Student: The target is a DUF6795 domain-containing protein from Microbulbifer: MQKKHKFKLFLISFLLIAISPGGTNAMASFNPFKACTFSEMKIKLTLNGEPVSGAKITRSIQWQKEWIDTFTSDEDGIAVLPAKFSNSLTQVLPVEFVVSQAIDVSYENKNYEVWVYAKRSPGENSEMGKPLNLTCELTDETRLEEIFDSALLTSCQFN

The starting nanobody, numbered sequentially rather than by an antibody scheme, is: QVQLQESGGGLVQPGGSLRLSCAASGFTFSDYALYWVRQAPGEGREWVSVIRIGGDKKYYADSVKGRFTIARDNVKNTLYLLMDSLKSDDTAVYYCAASPERVFFREPYIHWGQGTQVTVSS

In silico complex, binder last:
Amino acid sequence: MQKKHKFKLFLISFLLIAISPGGTNAMASFNPFKACTFSEMKIKLTLNGEPVSGAKITRSIQWQKEWIDTFTSDEDGIAVLPAKFSNSLTQVLPVEFVVSQAIDVSYENKNYEVWVYAKRSPGENSEMGKPLNLTCELTDETRLEEIFDSALLTSCQFN
Amino acid sequence: QVQLQESGGGLVQPGGSLRLSCAASGFTFSDYALYWVRQAPGEGREWVSVIRIGGDKKYYADSVKGRFTIARDNVKNTLYLLMDSLKSDDTAVYYCAASPERVFFREPYIHWGQGTQVTVSS
């Protein structure tokens, strides 16, 4: 009788430790279902070598549904796109993690497809195995690269 | 049901030319990006060429640039690969594939053909 209650009490203790006030911020940030769907990206936009200020940057993230956010390049042509996370049961279910990523730039009524990738791992920076620091010259043609077990369509250079 | 069927493979001497064809049915061909992928004996799959919807954006692996030409005919629902200046390293099974735009190389969205053998040998 007491052994069965000890097991139940231990399970409750694990849950309480995960939510405990003394470590709440640290335990609240720990989530085994949390997946990075798009790693943080620093992007610099140029047109014929000159910084592109005020360009609209549209980020598309699609797992089951498409999520879209937008950013604007600063006076130096720079934008920082924060990492995007999602809670997903695919990390505990036999379902493959594959997230479609796209970055489009709109400037002077022209659209530029600068990033198309399929992220196959929930880890931060798993796209390239390093922080995403890019320079995108808008006159450059897109190219297709095979990165790990996926393909990257981009016009950008890694810094 | 989706079908992709390659043809036009065969035995050719180094420096020779071949034209591969891929006949498609069971989907709206003009809404798909199309691919050539090859697999040499004992090796993994290697992408060869991609053509986007509309046909004006084409991409080639470095190993085939300047020698291979990808084309599509949306009226005949047919993908082509013109292969010139063939080398022994081009010996492989060539597969055509199709996927919607912006999900390149994302299983399970890729439809695959059956493959056609190309052998470059003196």

Where do they meet?

Tutor: Mostly along target strands carrying Ser100, Glu113, Val116, Leu144 and Ala151 to Leu153, plus loop residues Val98 and Thr142. The nanobody uses framework Trp47, CDR2 residues Val50, Arg52 and Tyr59, and CDR3 residues Arg102, Phe104, Phe105 and Arg106. All structures and binding outcomes here are computer predictions, not measurements.

Student: What happens with p.Val50Tyr, p.Arg102Leu and p.Arg106Tyr in the nanobody?

Tutor: Predicted affinity decreases sharply, so the start remains the baseline. Originally, Val50 rests against target Leu144, Arg102 forms salt bridges with target Asp104 and Glu113, and Arg106 hydrogen-bonds to target Val98 and Ser100. The mutant cannot be placed reliably; lost polar bonds or added bulk could be responsible.

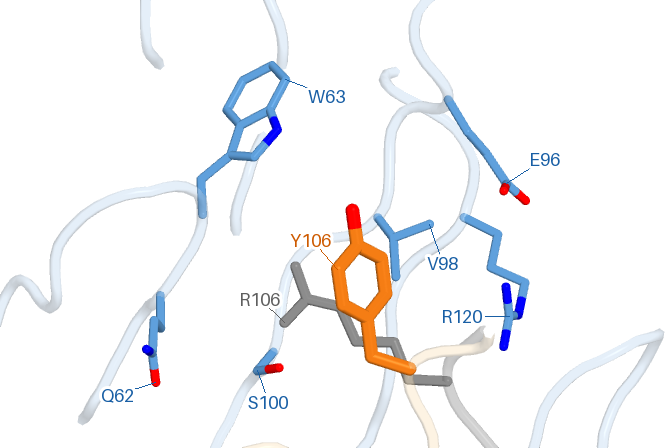
Mutation p.Arg106Tyr overlaid on the baseline pose, with the old side chain gray, the new orange, and target residues including Val98 and Ser100 blue. Dashes in these pictures mark polar contacts in a single prediction; some don't hold up in repeat predictions, and the text doesn't count them.

Student: What about p.Arg106Asn alone?

Tutor: It outperforms the start in silico and becomes the baseline. The shorter, neutral amide still touches target Val98 and hydrogen-bonds to target Ser100. The nanobody shifts: Tyr59 loses its hydrogen bond to target Thr142, while Phe105, Glu107 and Pro108 gain contacts with target Leu153, Arg120 and Val98, respectively. Asparagine may let CDR3 settle more snugly.

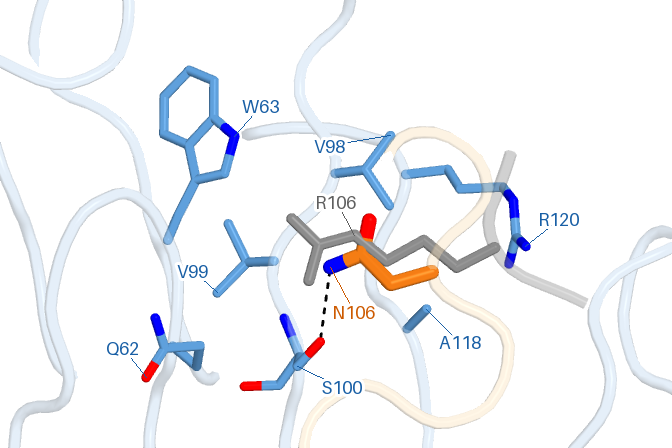
Mutation p.Arg106Asn beside target Val98, Ser100 and Arg120.

Student: And p.Val103Tyr, in CDR3?

Tutor: Predicted affinity is essentially unchanged, so valine stays. It only grazes target Gln62 and Ser100, whereas tyrosine lies against Gln62, an added contact that apparently brings little.

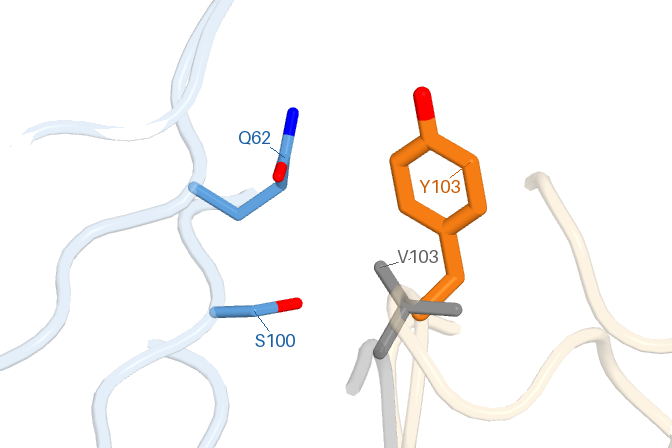
Mutation p.Val103Tyr near target Gln62 and Ser100.

Student: How do p.Tyr59Leu, p.Phe105Tyr and p.Asn106Thr fare together?

Tutor: This mutant is far less likely to bind, by the model. In the baseline, Tyr59 covers target Thr142 and Leu153, Phe105 occupies the target's hydrophobic patch around Ala151, and Asn106 bonds to target Ser100. With all three altered and no dependable pose, the cause is unresolved.

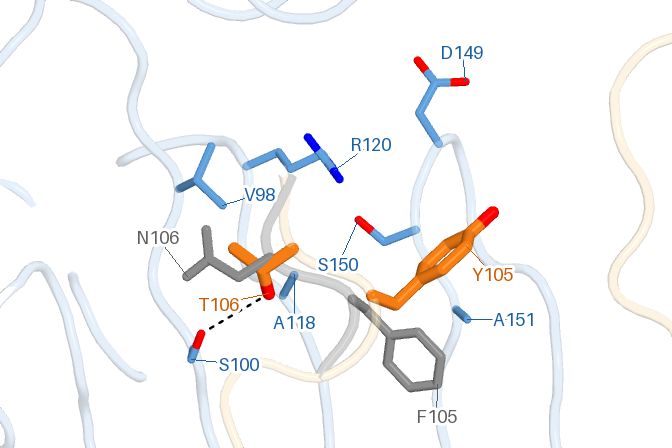
Mutations p.Phe105Tyr and p.Asn106Thr with target Val98, Ser100 and Ala151.

Student: What does p.Glu107Val do?

Tutor: It is predicted to impair binding severely. No trustworthy pose emerges, but valine cannot reproduce this CDR3 glutamate's salt bridge with target Arg120, which suggests the charge pair matters.

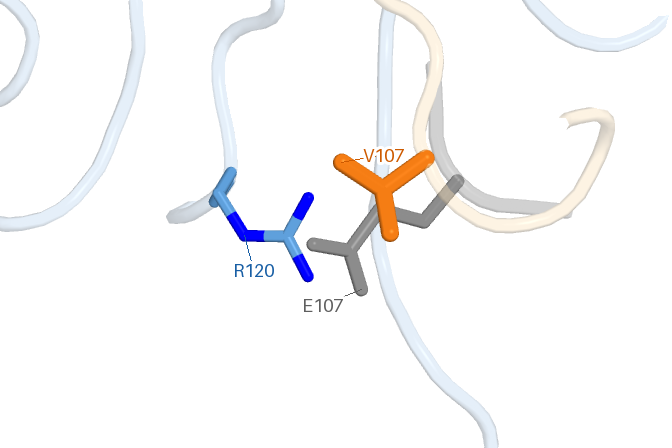
Mutation p.Glu107Val beside target Arg120.

Student: And p.Arg52Phe, p.Asn106Asp and p.Tyr109Leu?

Tutor: The combination greatly underperforms the baseline in silico, and its placement is uncertain. It removes Arg52's salt bridge with target Glu113 and puts a charge where Asn106 meets hydrophobic target Val98. Either could be costly. Tyr109 of CDR3 merely brushes target Gln64, though its share cannot be separated.

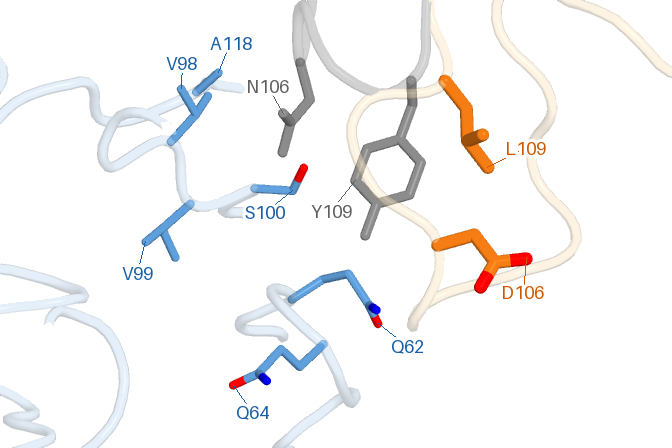
Mutations p.Asn106Asp and p.Tyr109Leu overlaid on the baseline pose, near target Gln64, Val98 and Ser100.

Student: What about p.Val50Met, p.Val103Phe and p.Asn106Leu?

Tutor: This mutant is predicted to bind more weakly. Met50 keeps valine's contact with target Leu144, and Phe103 leans on target Ser100. Leu106 touches target Val98, Ala118 and Arg120, but lacks asparagine's hydrogen bond. The pose moves and Glu107's salt bridge breaks, so extra packing seemingly fails to repay the lost polar interactions.

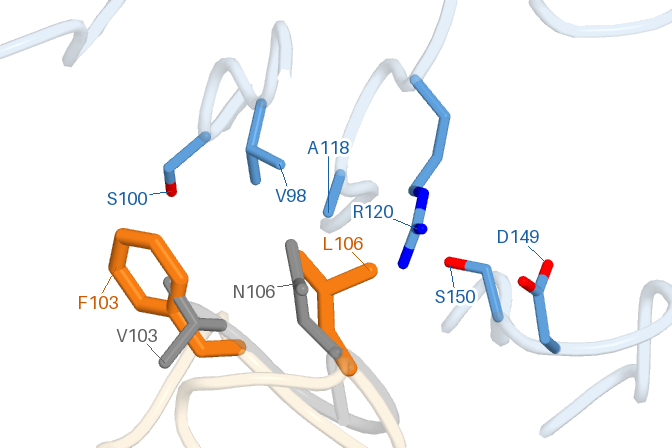
Mutations p.Asn106Leu and p.Val103Phe near target Val98, Ser100 and Arg120, with the baseline overlaid on the new pose.

Student: How about p.Val103Asn, p.Phe104Leu and p.Asn106Arg?

Tutor: Predicted affinity increases, and all three enter the baseline. Asn103 has no stable partner, and Leu104 only skims target Val116, which phenylalanine contacts firmly. Arg106 keeps the bond to target Ser100 and adds backbone bonds to target Trp63 and Val98. Elsewhere, Trp47 bonds to the backbone of target Asp149, and binder Lys65 pairs with target Glu141. This comparison alone cannot assign the credit.

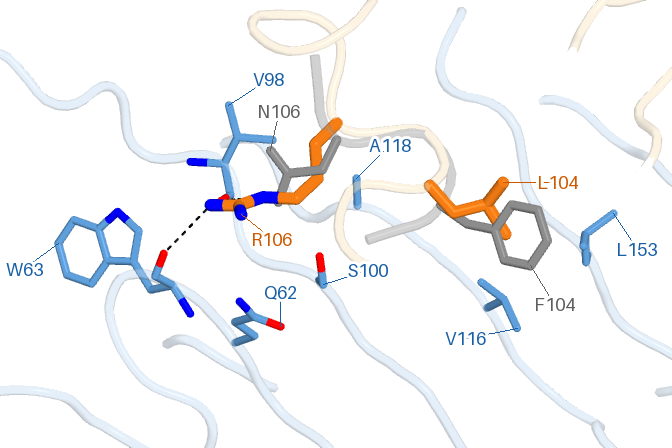
Mutations p.Asn106Arg and p.Phe104Leu with target Trp63, Val98, Ser100 and Val116.

Student: What follows from p.Ser99Thr, p.Glu107Asp and p.Pro108Glu in CDR3?

Tutor: Together they are predicted to impair binding. Binder position 99 has no lasting target contact either way, and Asp107 preserves the bridge to target Arg120. Glu108 touches target Val98 as proline does, but sits near target Glu96. Charge repulsion or the loss of proline's rigidity might explain the result.

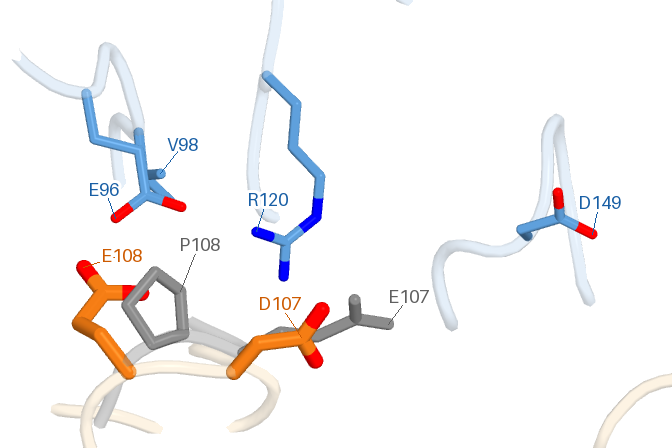
Mutations p.Pro108Glu and p.Glu107Asp near target Glu96, Val98 and Arg120.

Student: And p.Phe105Leu by itself?

Tutor: Predicted affinity decreases steeply. Leucine retains target Val116, Ala151 and Leu153 but no longer reaches Leu152, and the hydrogen bonds from Trp47 to target Asp149 and Arg106 to target Ser100 disappear. Hydrophobicity alone seems insufficient; the broad, flat ring probably fills this patch better.

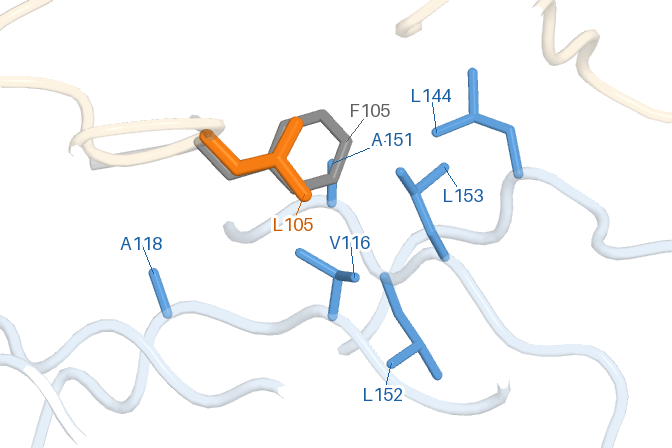
Mutation p.Phe105Leu among target Val116, Ala151, Leu152 and Leu153.

Student: What about p.Arg102Tyr?

Tutor: The mutant is predicted to bind much more weakly. In this baseline Arg102 only brushes target Gln62 and Ser100, and tyrosine likewise brushes Gln62. The pose shifts, but these contacts do not explain the loss.

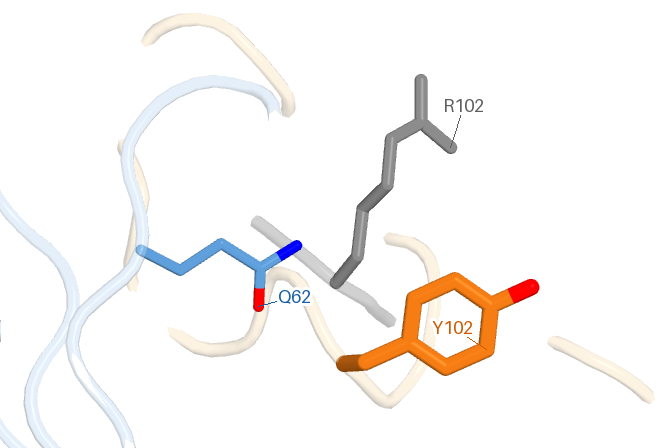
Mutation p.Arg102Tyr beside target Gln62.

Student: How does p.Tyr59Arg compare?

Tutor: By the model, it is much less likely to bind. Tyrosine lies across target Thr142 and Leu153, while the mutant finds no convincing placement. A flexible, charged side chain is presumably a poor substitute for the ring there.

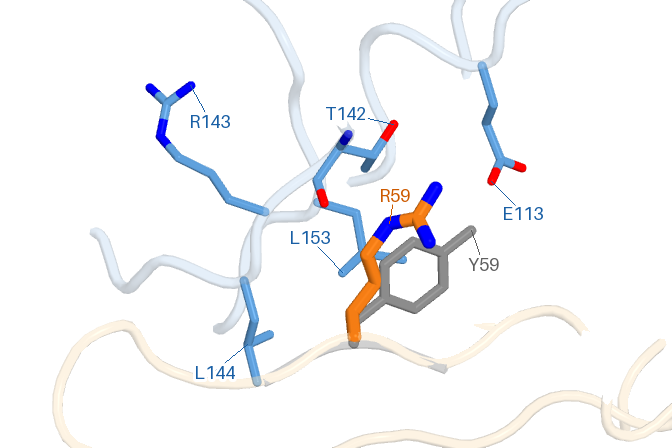
Mutation p.Tyr59Arg overlaid on the baseline pose, near target Thr142, Arg143 and Leu153.

Student: And p.Tyr59Ala?

Tutor: It also underperforms heavily in silico. Alanine touches target Leu144 instead of Thr142 and Leu153, and Trp47 loses its bond to target Asp149. Since a small neutral residue also fares poorly, tyrosine's shape is probably what counts.

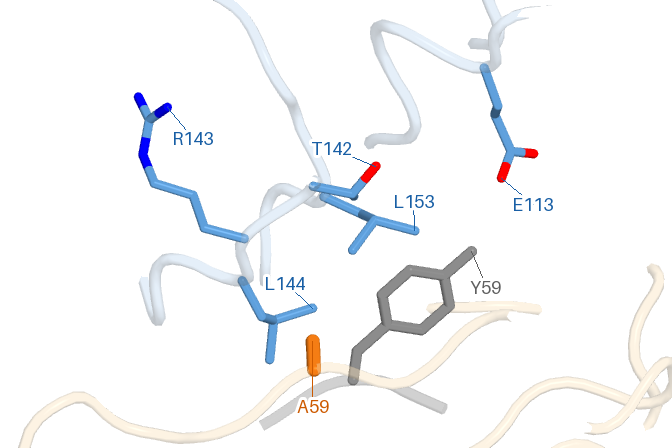
Mutation p.Tyr59Ala with target Thr142, Leu144 and Leu153.

Student: What about p.Ser30Gly in CDR1, with p.Pro100Lys and p.Leu104Phe in CDR3?

Tutor: Predicted affinity decreases, so the baseline stands. Phe104 presses on target Val116 and Leu153, which leucine only skims, but Arg106 loses its bond to target Ser100. Binder positions 30 and 100 make no persistent target contact before or after, though they might alter loop shape.

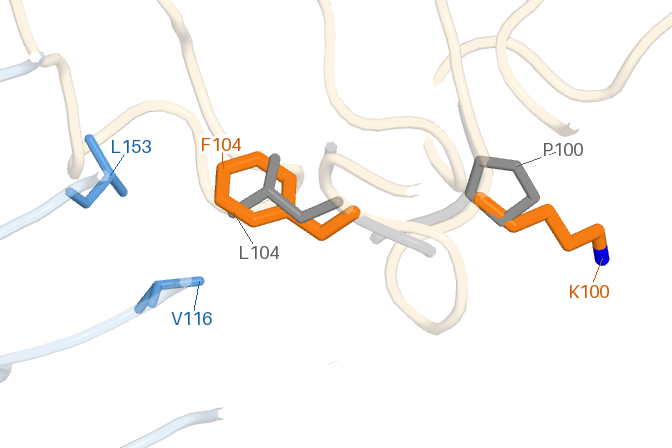
Mutations p.Leu104Phe and p.Pro100Lys with target Val116 and Leu153.

Student: What does p.Arg106Asn do in this background?

Tutor: It is predicted to improve binding and becomes the baseline. Asparagine gives up the bond to target Trp63 but keeps those to target Ser100 and the Val98 backbone. Asn103 now also bonds to that serine, and Leu104 takes over target Val116 from Phe105, although the links to target Asp149 and Glu141 go. The shorter residue may again help its neighbours settle.

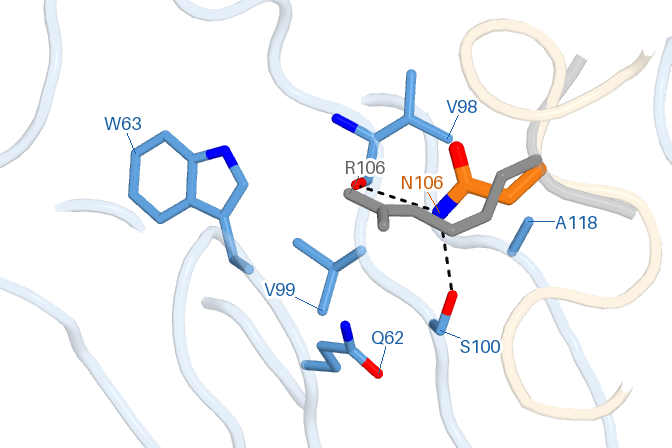
Mutation p.Arg106Asn near target Trp63, Val98 and Ser100.

Student: And p.Phe105Tyr alone?

Tutor: It is predicted to bind far more weakly, so phenylalanine stays. Tyrosine keeps target Ala151 and Leu153 but loses Leu144 and Leu152. Val50 also leaves target Leu144, and binder Glu46 approaches the like-charged target Glu146. The added hydroxyl probably fits this nonpolar patch poorly.

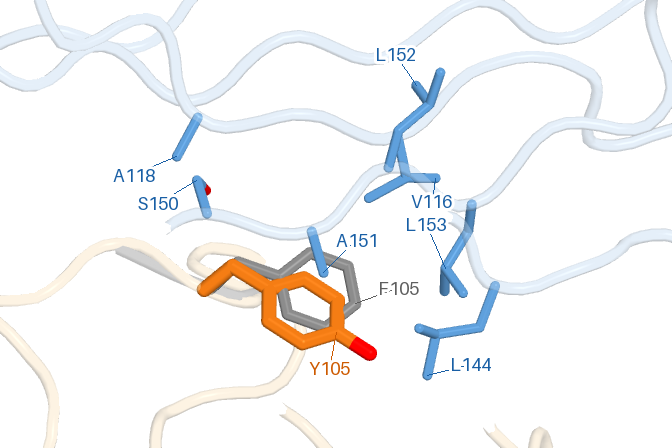
Mutation p.Phe105Tyr among target Leu144, Ala151, Leu152 and Leu153.

Student: Which design comes out best overall?

Tutor: The one carrying p.Val103Asn, p.Phe104Leu and p.Arg106Asn, which is predicted to bind far more tightly than the start, with a confidently modelled interface: QVQLQESGGGLVQPGGSLRLSCAASGFTFSDYALYWVRQAPGEGREWVSVIRIGGDKKYYADSVKGRFTIARDNVKNTLYLLMDSLKSDDTAVYYCAASPERNLFNEPYIHWGQGTQVTVSS

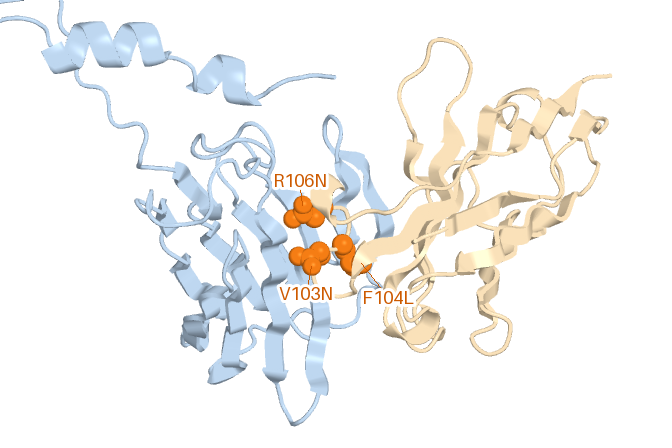
The whole final complex, with the target pale blue, the binder pale orange, and side chains differing from the start as orange spheres.

Student: So what does this target want from a binder?

Tutor: The predictions favor aromatic packing with polar contacts alongside. Phe105 covers target Leu144 and Ala151 to Leu153, and Tyr59 covers target Thr142 and Leu153, with Trp47 and Val50 packing nearby. At binder position 106, a short neutral amide facing target Val98 and Ser100 outperforms arginine in both backgrounds. Asn103 and Leu104, meeting target Ser100 and Val116, are favored as a pair, though neither is tested alone.

They also favor an acid at binder position 107, probably for target Arg120, and keeping Arg102, for unclear reasons. Arg52 against target Glu113 and Pro108 against target Val98 look useful, but change only in combinations. The clearest things to avoid are leucine or tyrosine at binder position 105, arginine or alanine at 59, valine at 107 and tyrosine at 102. More tentatively, the predictions disfavor placing an acid near target Glu96 or trading polar bonds for hydrophobic bulk.